Client: How can a small helical binder grip a site where tryptophans, leucines and strand backbone lie among charged side chains? The target is a HEAT repeat domain-containing protein from Saccharibacillus, possibly just one domain of it.

Target sequence: MNLFRLSAAVRGRSRMDDFLRDCFVSIGYPGLGDLEDADRAEVSKRLNRVYGYEGNELERKLEDLHTFVRVMDDGDYVLVADSGRVWLGDLGDYYYREDYDRPEADTCHRRGVTWLGVLPAAALNPALREFARELPAGGGESARAAERYPLPAEQAGLEAFAAQAPGGQLPGLGAAAAEAAAPSRLVDEGTPSGAASPSRLVDEGMPSGAASPSRLVDEGTLREAVAALREALRGDDPELRVRAAEALLRYGL

Starting minibinder: MDIYEQLREVFREFLSNPSFETYEKASEKLMEFYEEYAGDEENEELVEDIADLMFLIFELYLALKNQ

Folding the sequences together gives this model.
């Protein structure tokens, strides 16, 4: 599966709030109409006709737009950098929004996104940090609005986001990440089954959070607390469900 | 006040009125804490906890915005 970078800036203005609020990404280029059935040659023709691009400039713009519309595929990953943070998303299909095909509303070429995680840019490995870094609005000729990472997503070091995913696994990367992270899960059958659940609640030696709750309360009390939190998640009080979700996630329960 | 209590306060403030605006305010405060403690090996666990909290508040915002 592929990993892409996409600029949050469209014509020098960040669209990241819209991307987060409405779970989509866009590349700009109003005035081209729907590109769903346009091949590369047709896109090139429209870019020349509408924007007047020629030569090397046309080829660069065409490559960015072709990447967004045709090279990206459903289930590929995208990184979008904004304000020192890097967002990881799971791409959906290309779709066109005619009501955003105007200079003042310029997000007509879209892909839906399931956002999978966010990290400060400094938390990423150096290669991903450089790949995802924000570029100045006037960036050089090498500034690409949409660009594919040269390695498969499985080799990009996206494990940094895995702690944020349900079950500690990214979609489509779970087998490799799970195998690297926890060989002891593969041997659970070799340990007493009844002890496995209490030892997971104990969480000893894990650096991912505050001191383990089991170090501060007995196991019986912890088990009752977990049961109460799970019951609140099934309830219909939104505020109580959120508090319960926070407590479960914070303590790795 | 210790840093974990400050993180809990950021979280409680968001939960009291979940909206995109309160999410953005909380996320920005978490970035400030991250930058304060990042690069110090003594605070590696804290820095990871701050990063985990950044996405948790976004997930909760998404779950609650359409209630």
């Amino acid at each position: 599966m592929n990993l892409f970078r996409l600029s949050a800036a469209v014509r020098g203005r960040s669209r990241m709030d819209d991307f987060l609020r409405d779970c989509f990404v866009s590349i700009g280029y109003p005035g081209l109409g729907d590109l769903e059935d346009a091949d590369r040659a047709e896109v090139s023709k429209r870019l020349n006709r509408v924007y007047g691009y020629e030569g090397n400039e046309l080829e660069r713009k065409l490559e960015d737009l072709h990447t967004f519309v045709r090279v990206m595929d459903d289930g590929d990953y995208v990184l979008v950098a904004d304000s020192g943070r890097v967002w990881l998303g799971d791409l959906g299909d290309y779709y066109y929004r005619e009501d955003y095909d105007r200079p003042e509303a310029d997000t007509c070429h879209r892909r839906g996104v399931t956002w999978l995680g966010v990290l400060p840019a400094a938390a990423l490995n150096p290669a991903l940090r450089e790949f995802a870094r924000e570029l100045p609005a006037g960036g050089g000729e090498s500034a690409r609005a949409a660009e594919r990472y040269p390695l498969p997503a499985e080799q990009a070091g996206l494990e940094a986001f895995a702690a944020q995913a349900p079950g500690g696994q990214l979609p489509g990367l779970g087998a490799a990440a799970a195998e690297a992270a926890a060989p002891s899960r593969l041997v659970d059958e070799g340990t007493p089954s009844g002890a496995a659940s209490p030892s997971r609640l104990v969480d000893e030696g894990m650096p991912s959070g505050a001191a383990s709750p089991s170090r501060l309360v007995d196991e019986g009390t912890l088990r009752e607390a977990v049961a109460a939190l799970r019951e609140a998640l099934r309830g219909d009080d939104p505020e109580l469900r959120v508090r319960a979700a926070e407590a479960l996630l914070r303590y790795g329960l | 006040m210790d840093i974990y209590e400050q993180l809990r306060e950021v979280f409680r403030e968001f939960l009291s009125n979940p909206s995109f605006e309160t999410y953005e305010k909380a996320s920005e405060k978490l970035m400030e804490f991250y930058e304060e403690y990042a690069g110090d090996e003594e605070n590696e666990e804290l820095v990871e906890d701050i990063a985990d909290l950044m996405f948790l508040i976004f997930e909760l915002y998404l779950a609650l915005k359409n209630q």

Consultant: It has to cover the greasy surface without stranding the polar groups. Every structure and outcome here is a computed prediction of the interface, not a measurement. Each round edits the parent, meaning the best binder so far.

Client: The first round is Glu24Tyr with Phe58Ile. The binder's Glu24 forms a salt bridge with target Arg85 but lies near the like-charged Asp17, while Phe58 rests against target Leu20, Trp87 and Trp115. Would these edits compromise its hold?

Consultant: Yes, severely, by prediction, and no reliable binding arrangement emerges. Losing both a charge pair and a ring beside the tryptophans could explain it. The parent stays.

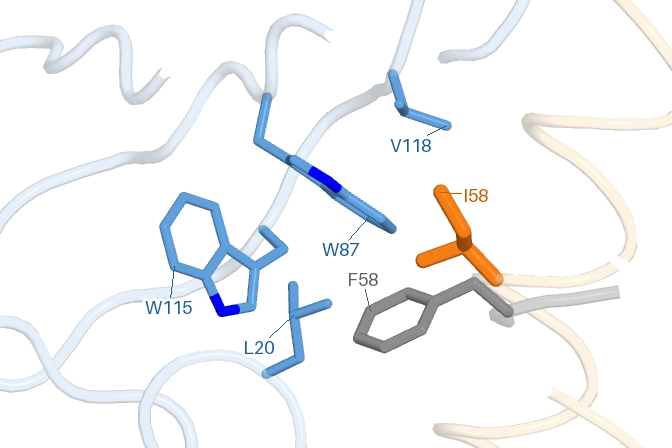
Phe58Ile is overlaid on the parent's pose, with the old side chain gray, the new one orange, and target Leu20, Trp87, Trp115 and Val118 blue. These views use one predicted model apiece and draw its polar contacts as dashes; the text counts only contacts that most of the models share.

Client: Next come Phe20Pro, Ala51Ile and Phe55Ile. Phe20 covers target Asp17, Leu20 and Arg21, and Ala51's backbone hydrogen-bonds to target Gln164. Phe55 meets the target's Trp87, Trp115 through Val118, and Gln164. Could this weaken the interaction?

Consultant: Yes, it likely weakens it greatly, leaving the binder's placement uncertain. Proline can disturb a helix and two rings disappear, so no single edit can be blamed.

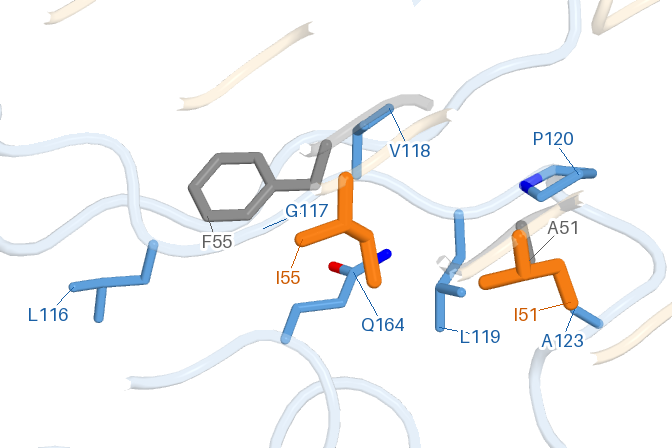
Phe55Ile and Ala51Ile are overlaid on the parent's pose near target Leu116 through Pro120 and Gln164.

Client: Take Met31Gly with Phe55Met. Met31 lies against target Arg85 and Pro120, and Phe55 against that same strand surface. Say whether the pair raises binding.

Consultant: It doesn't; predicted binding falls sharply, with no dependable pose. Glycine removes a nonpolar side chain and may loosen the second helix, though the methionine could contribute too.

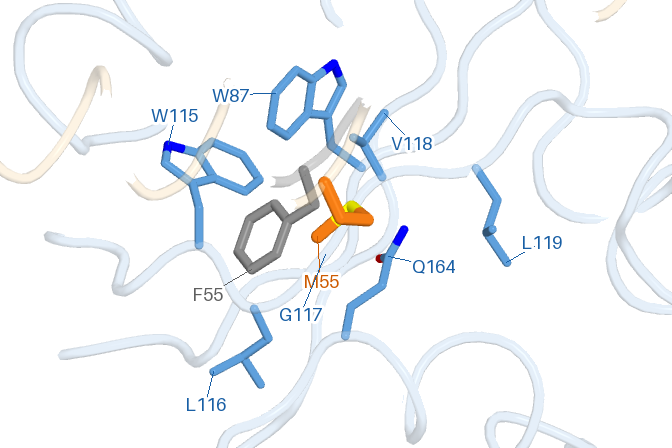
Phe55Met is overlaid on the parent's pose beside target Trp87, Trp115 and Val118.

Client: Tyr4 and Phe11, in the binder's first helix, make no lasting target contact, whereas Met31 touches target Arg85 and Pro120. Do Tyr4Leu, Phe11Asp and Met31His make a weaker binder?

Consultant: Yes, far weaker in the model, and it has no clear placement. Aspartate may disrupt the binder's own packing, or the more polar histidine may suit that patch poorly.

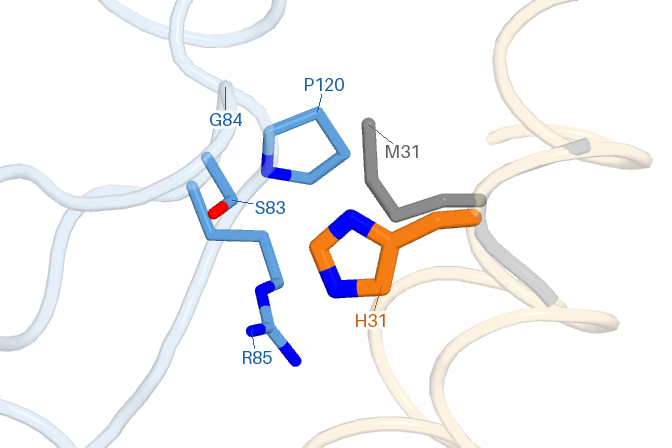
Met31His is overlaid on the parent's pose near target Gly84, Arg85 and Pro120.

Client: In the second helix, Ser27 hydrogen-bonds to target Arg85 and Tyr34 leans on target Pro120. Would Ser27Trp with Tyr34Val compromise the hold?

Consultant: Yes, it is expected to suffer badly, and the docking becomes unreliable. Plausibly tryptophan crowds a spot that fits a small hydroxyl, while valine is too short to reach the proline.

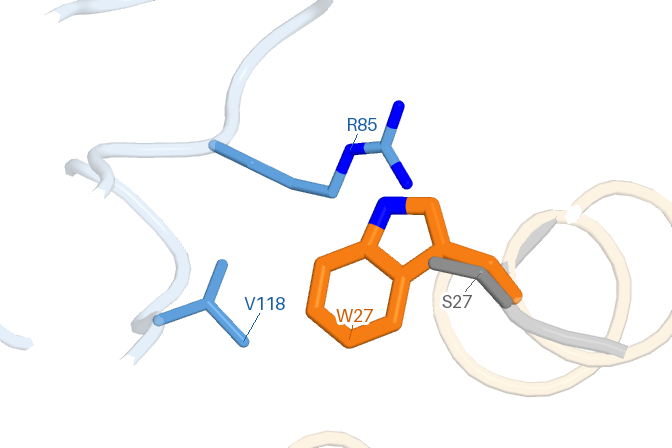
Ser27Trp is overlaid on the parent's pose beside target Arg85 and Val118.

Client: Neither Arg8 in the first helix nor Leu56 in the third has a steady target partner. Could Arg8Met with Leu56Lys weaken the interaction?

Consultant: Yes, it likely weakens it a great deal, with no trustworthy pose. Contacts don't explain this, although swapping charged and greasy character might unsettle the binder's fold.

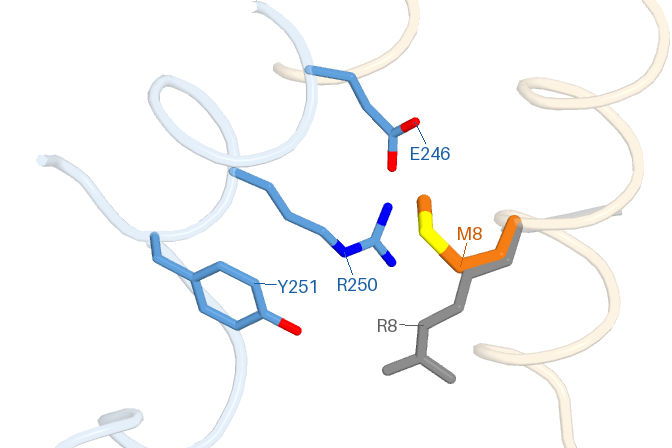
Arg8Met is overlaid on the parent's pose with target Glu246, Arg250 and Tyr251.

Client: Now Arg8Glu, Phe55Tyr and Gln67Asn. Of the old residues, only Phe55 consistently touches the target, around its tryptophans and Val118. Say whether these raise binding.

Consultant: They don't; computed binding drops steeply, and the pose is unresolved. The added hydroxyl may fit poorly, but the charge reversal at position 8 is also a suspect. The starting design remains the parent.

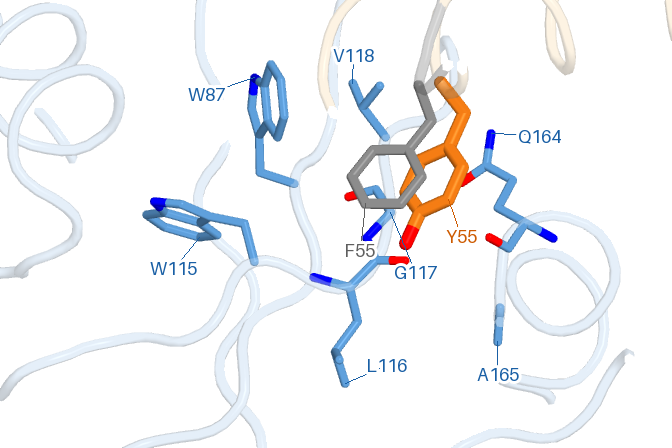
Phe55Tyr is overlaid on the parent's pose among target Trp87, Trp115, Val118 and Gln164.

Client: The binder's loop residue Asn17 has no regular target contact, and Asp49 in its third helix just grazes target Ala210. Do Asn17Asp and Asp49Ser make a weaker binder?

Consultant: No, a much stronger one by prediction, and it becomes the parent. The pose shifts and Ser49 brushes target Leu222 and Arg223, while the binder's new Asp17 still has no partner. Such faint contacts don't account for the gain.

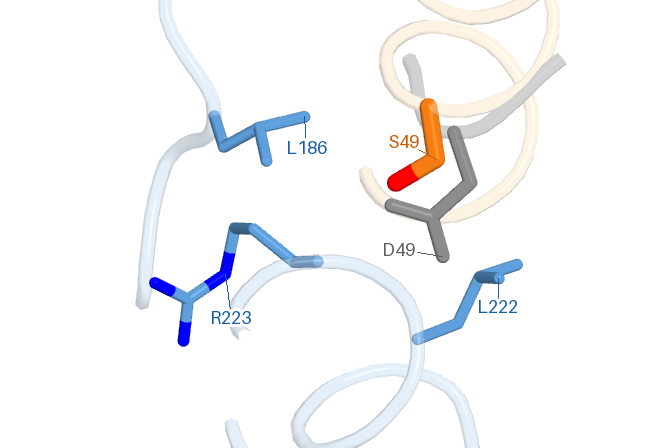
Asp49Ser appears near target Leu186, Leu222 and Arg223, with the old binder overlaid on the new pose.

Client: In this parent, Leu7 skims target Leu222, Phe11 sits against target Leu253, and Lys65 hydrogen-bonds to the backbone of target Arg21. Would Leu7Met, Phe11Gly and Lys65Ala compromise the hold?

Consultant: Yes, the modelled hold is far poorer. The binder moves, Gly11 loses target Leu253, Met7 only grazes it, and Ala65 scarcely reaches target Arg21. Binder Met31, Met54 and Leu56 pick up target Gly84, Arg85 and Leu249 respectively, which apparently cannot offset the lost ring and hydrogen bond.

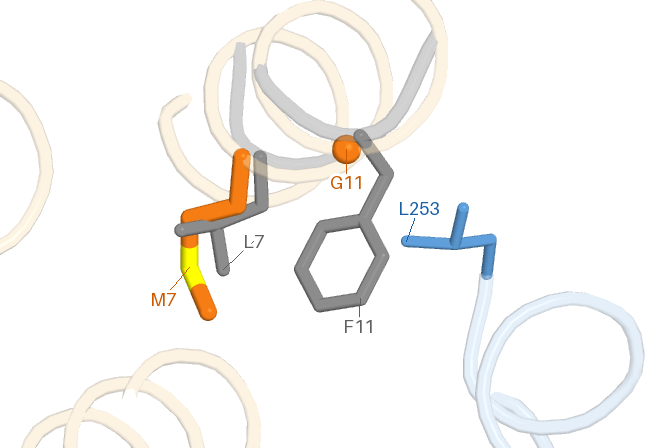
Phe11Gly and Leu7Met appear near target Leu253, with the old binder overlaid on the new pose.

Client: Consider Glu48Gln, Ser49Asp and Asp52Gly, all in the third helix. Glu48 has no steady partner, Ser49 brushes target Leu222 and Arg223, and Asp52 lightly meets target Gln164, Val226 and Arg230. Could they weaken the interaction?

Consultant: Unlikely; they should strengthen it considerably, and all three are carried forward. Gln48 and Asp49 make no lasting contact, and Gly52 just grazes target Gln164. In a shifted pose, binder Tyr61 settles against target Arg21 and Phe11 leaves target Leu253. Less charge and bulk here may let the helix seat better, though no edit is isolated. Restoring Asp49 shows that the serine is not essential.

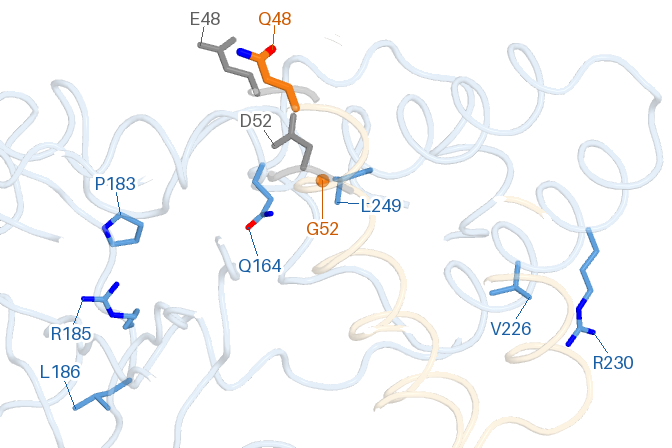
Asp52Gly and Glu48Gln are shown with target Gln164, Arg185, Val226 and Arg230.

Client: Binder Leu7 and Ala63 now lack steady target contacts, and Leu60 only skims target Leu229. Say whether Leu7Tyr, Leu60Ile and Ala63Gly raise binding.

Consultant: They don't; they lower predicted binding. None of the new residues engages the target, and as the pose shifts, Met31 loses target Arg85 and Tyr61 loses target Arg21. Glycine and branched isoleucine may make the third helix less stable.

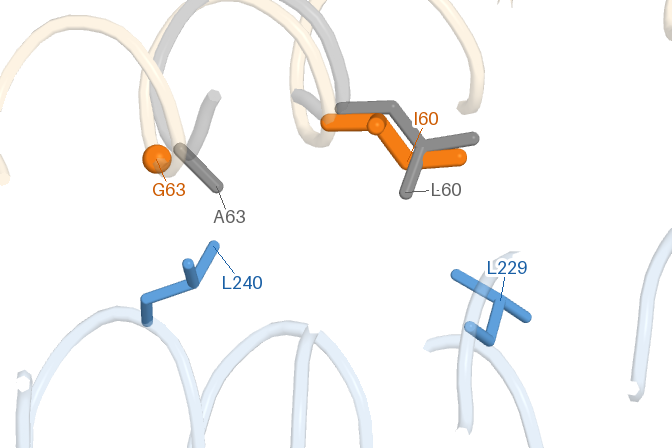
Ala63Gly and Leu60Ile appear with target Leu229 and Leu240, the old binder overlaid on the new pose.

Client: Next are Asp49Thr, Ala51Lys and Phe58Ile. Asp49 has no regular partner, Ala51's backbone bonds to target Gln164, and Phe58 contacts target Leu20 and both tryptophans. Is this a weaker binder?

Consultant: Yes, much weaker as computed, with no convincing placement. Isoleucine may again underfill the space by the tryptophans, or lysine may crowd the close approach at position 51.

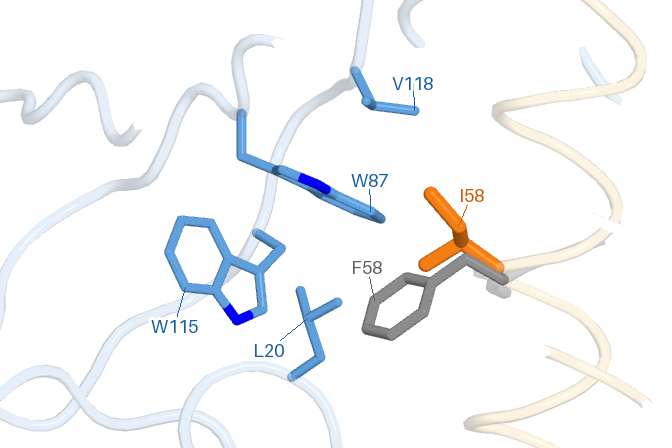
Phe58Ile is overlaid on the parent's pose beside target Leu20, Trp87 and Trp115.

Client: Ser16 makes no steady target contact, while Phe55 spans target Trp87, Trp115 through Val118, and Gln164. Would Ser16Lys with Phe55Asn compromise the hold?

Consultant: Unlikely; the predicted hold stays about the same, so the parent is kept. Lys16 remains unpartnered, but Asn55 hydrogen-bonds to the backbone of target Val118 and touches Gln164. The binder shifts: Tyr23 bonds to target Trp87, Met31 reaches target Gly84, Ala51 trades its bond with target Gln164 for contact with Pro120, and Tyr61 loses target Arg21. The new polar bonds may compensate for the missing ring.

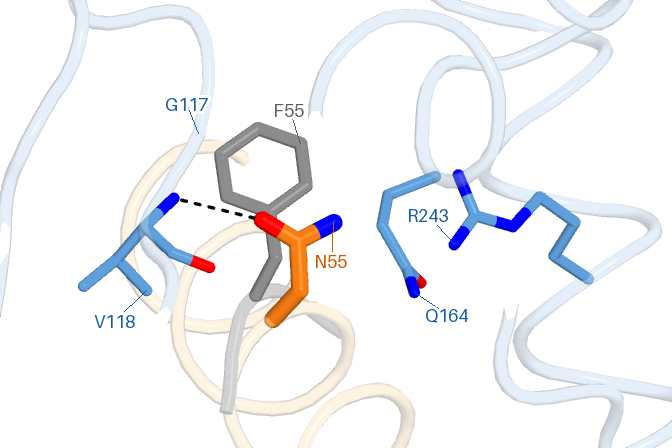
Phe55Asn appears beside target Gly117, Val118 and Gln164, with the old binder overlaid on the new pose.

Client: Leu15 has no consistent target contact, Phe58 meets target Leu20 and the tryptophans, and Leu62 rests on target Cys23. Could Leu15Ala, Phe58Met and Leu62Phe weaken the interaction?

Consultant: Yes, they likely weaken it drastically, and no pose is credible. Each replacement of Phe58 accompanies a large predicted loss, suggesting that its ring matters, but always alongside other edits. Here, extra bulk against target Cys23 could also hurt.

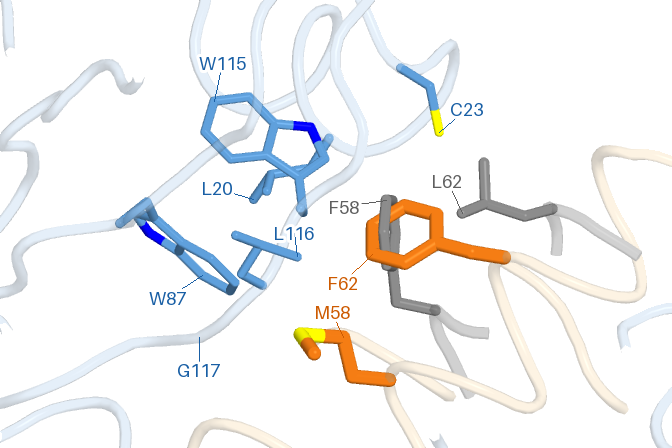
Phe58Met and Leu62Phe are shown with target Leu20, Cys23, Trp87 and Trp115.

Client: Take Ser16Lys with Met31Leu. Ser16 is unpartnered, and Met31 lies on target Arg85 and Pro120. Say whether they raise binding.

Consultant: They don't; modelled binding is roughly flat. Lys16 stays free and Leu31 keeps both contacts, so another nonpolar chain of similar size seems to serve. The pose shifts, bringing binder Phe11, Met54 and Leu60 against target Leu249, Arg85 and Leu233 respectively, without net benefit.

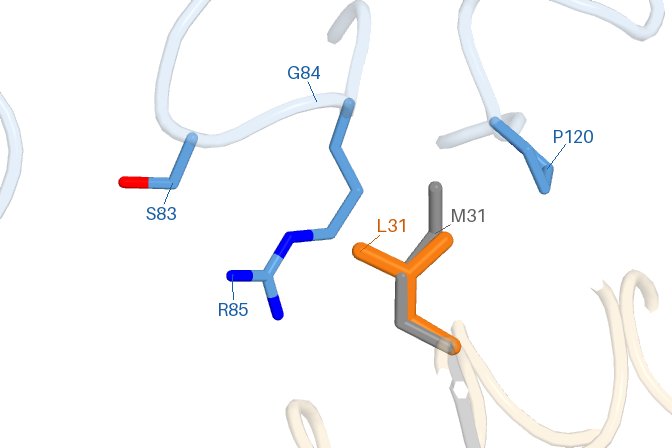
Met31Leu appears near target Gly84, Arg85 and Pro120, with the old binder overlaid on the new pose.

Client: Which design comes out best?

Consultant: The parent from the tenth round, carrying Asn17Asp, Glu48Gln and Asp52Gly. Its interface is confidently modelled, and it is predicted to bind far better than the start.

Final sequence: MDIYEQLREVFREFLSDPSFETYEKASEKLMEFYEEYAGDEENEELVQDIAGLMFLIFELYLALKNQ

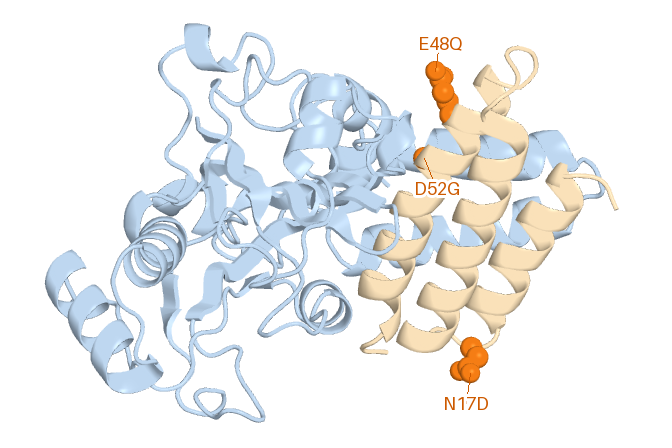
The final complex shows the target in pale blue, the binder in pale orange, and side chains that differ from the start as orange spheres.

Client: So what does this target want from a binder?

Consultant: The predictions favor keeping the contact face of the second and third helices. That means rings at binder positions 20, 23 and 58 against target Leu20 and the tryptophans, and at 34 against target Pro120. Methionine or leucine at 31 covers target Arg85 and Pro120, assisted by Met54. Position 55 accepts phenylalanine or an asparagine that bonds to the strand backbone. Small Ser27 and Ala51 supply hydrogen bonds, while Leu62, Tyr61 and Lys65 attend to target Cys23 and Arg21.

The predicted gains come at the margins, with aspartate at binder position 17 and uncharged residues at 48 and 52. The predictions argue against bulk at 27 or 51, shortening Lys65, losing the ring at 58, and assuming that noncontacting residues such as Arg8 or Phe11 are free to change. Since the edits come in groups, each of these preferences remains an inference.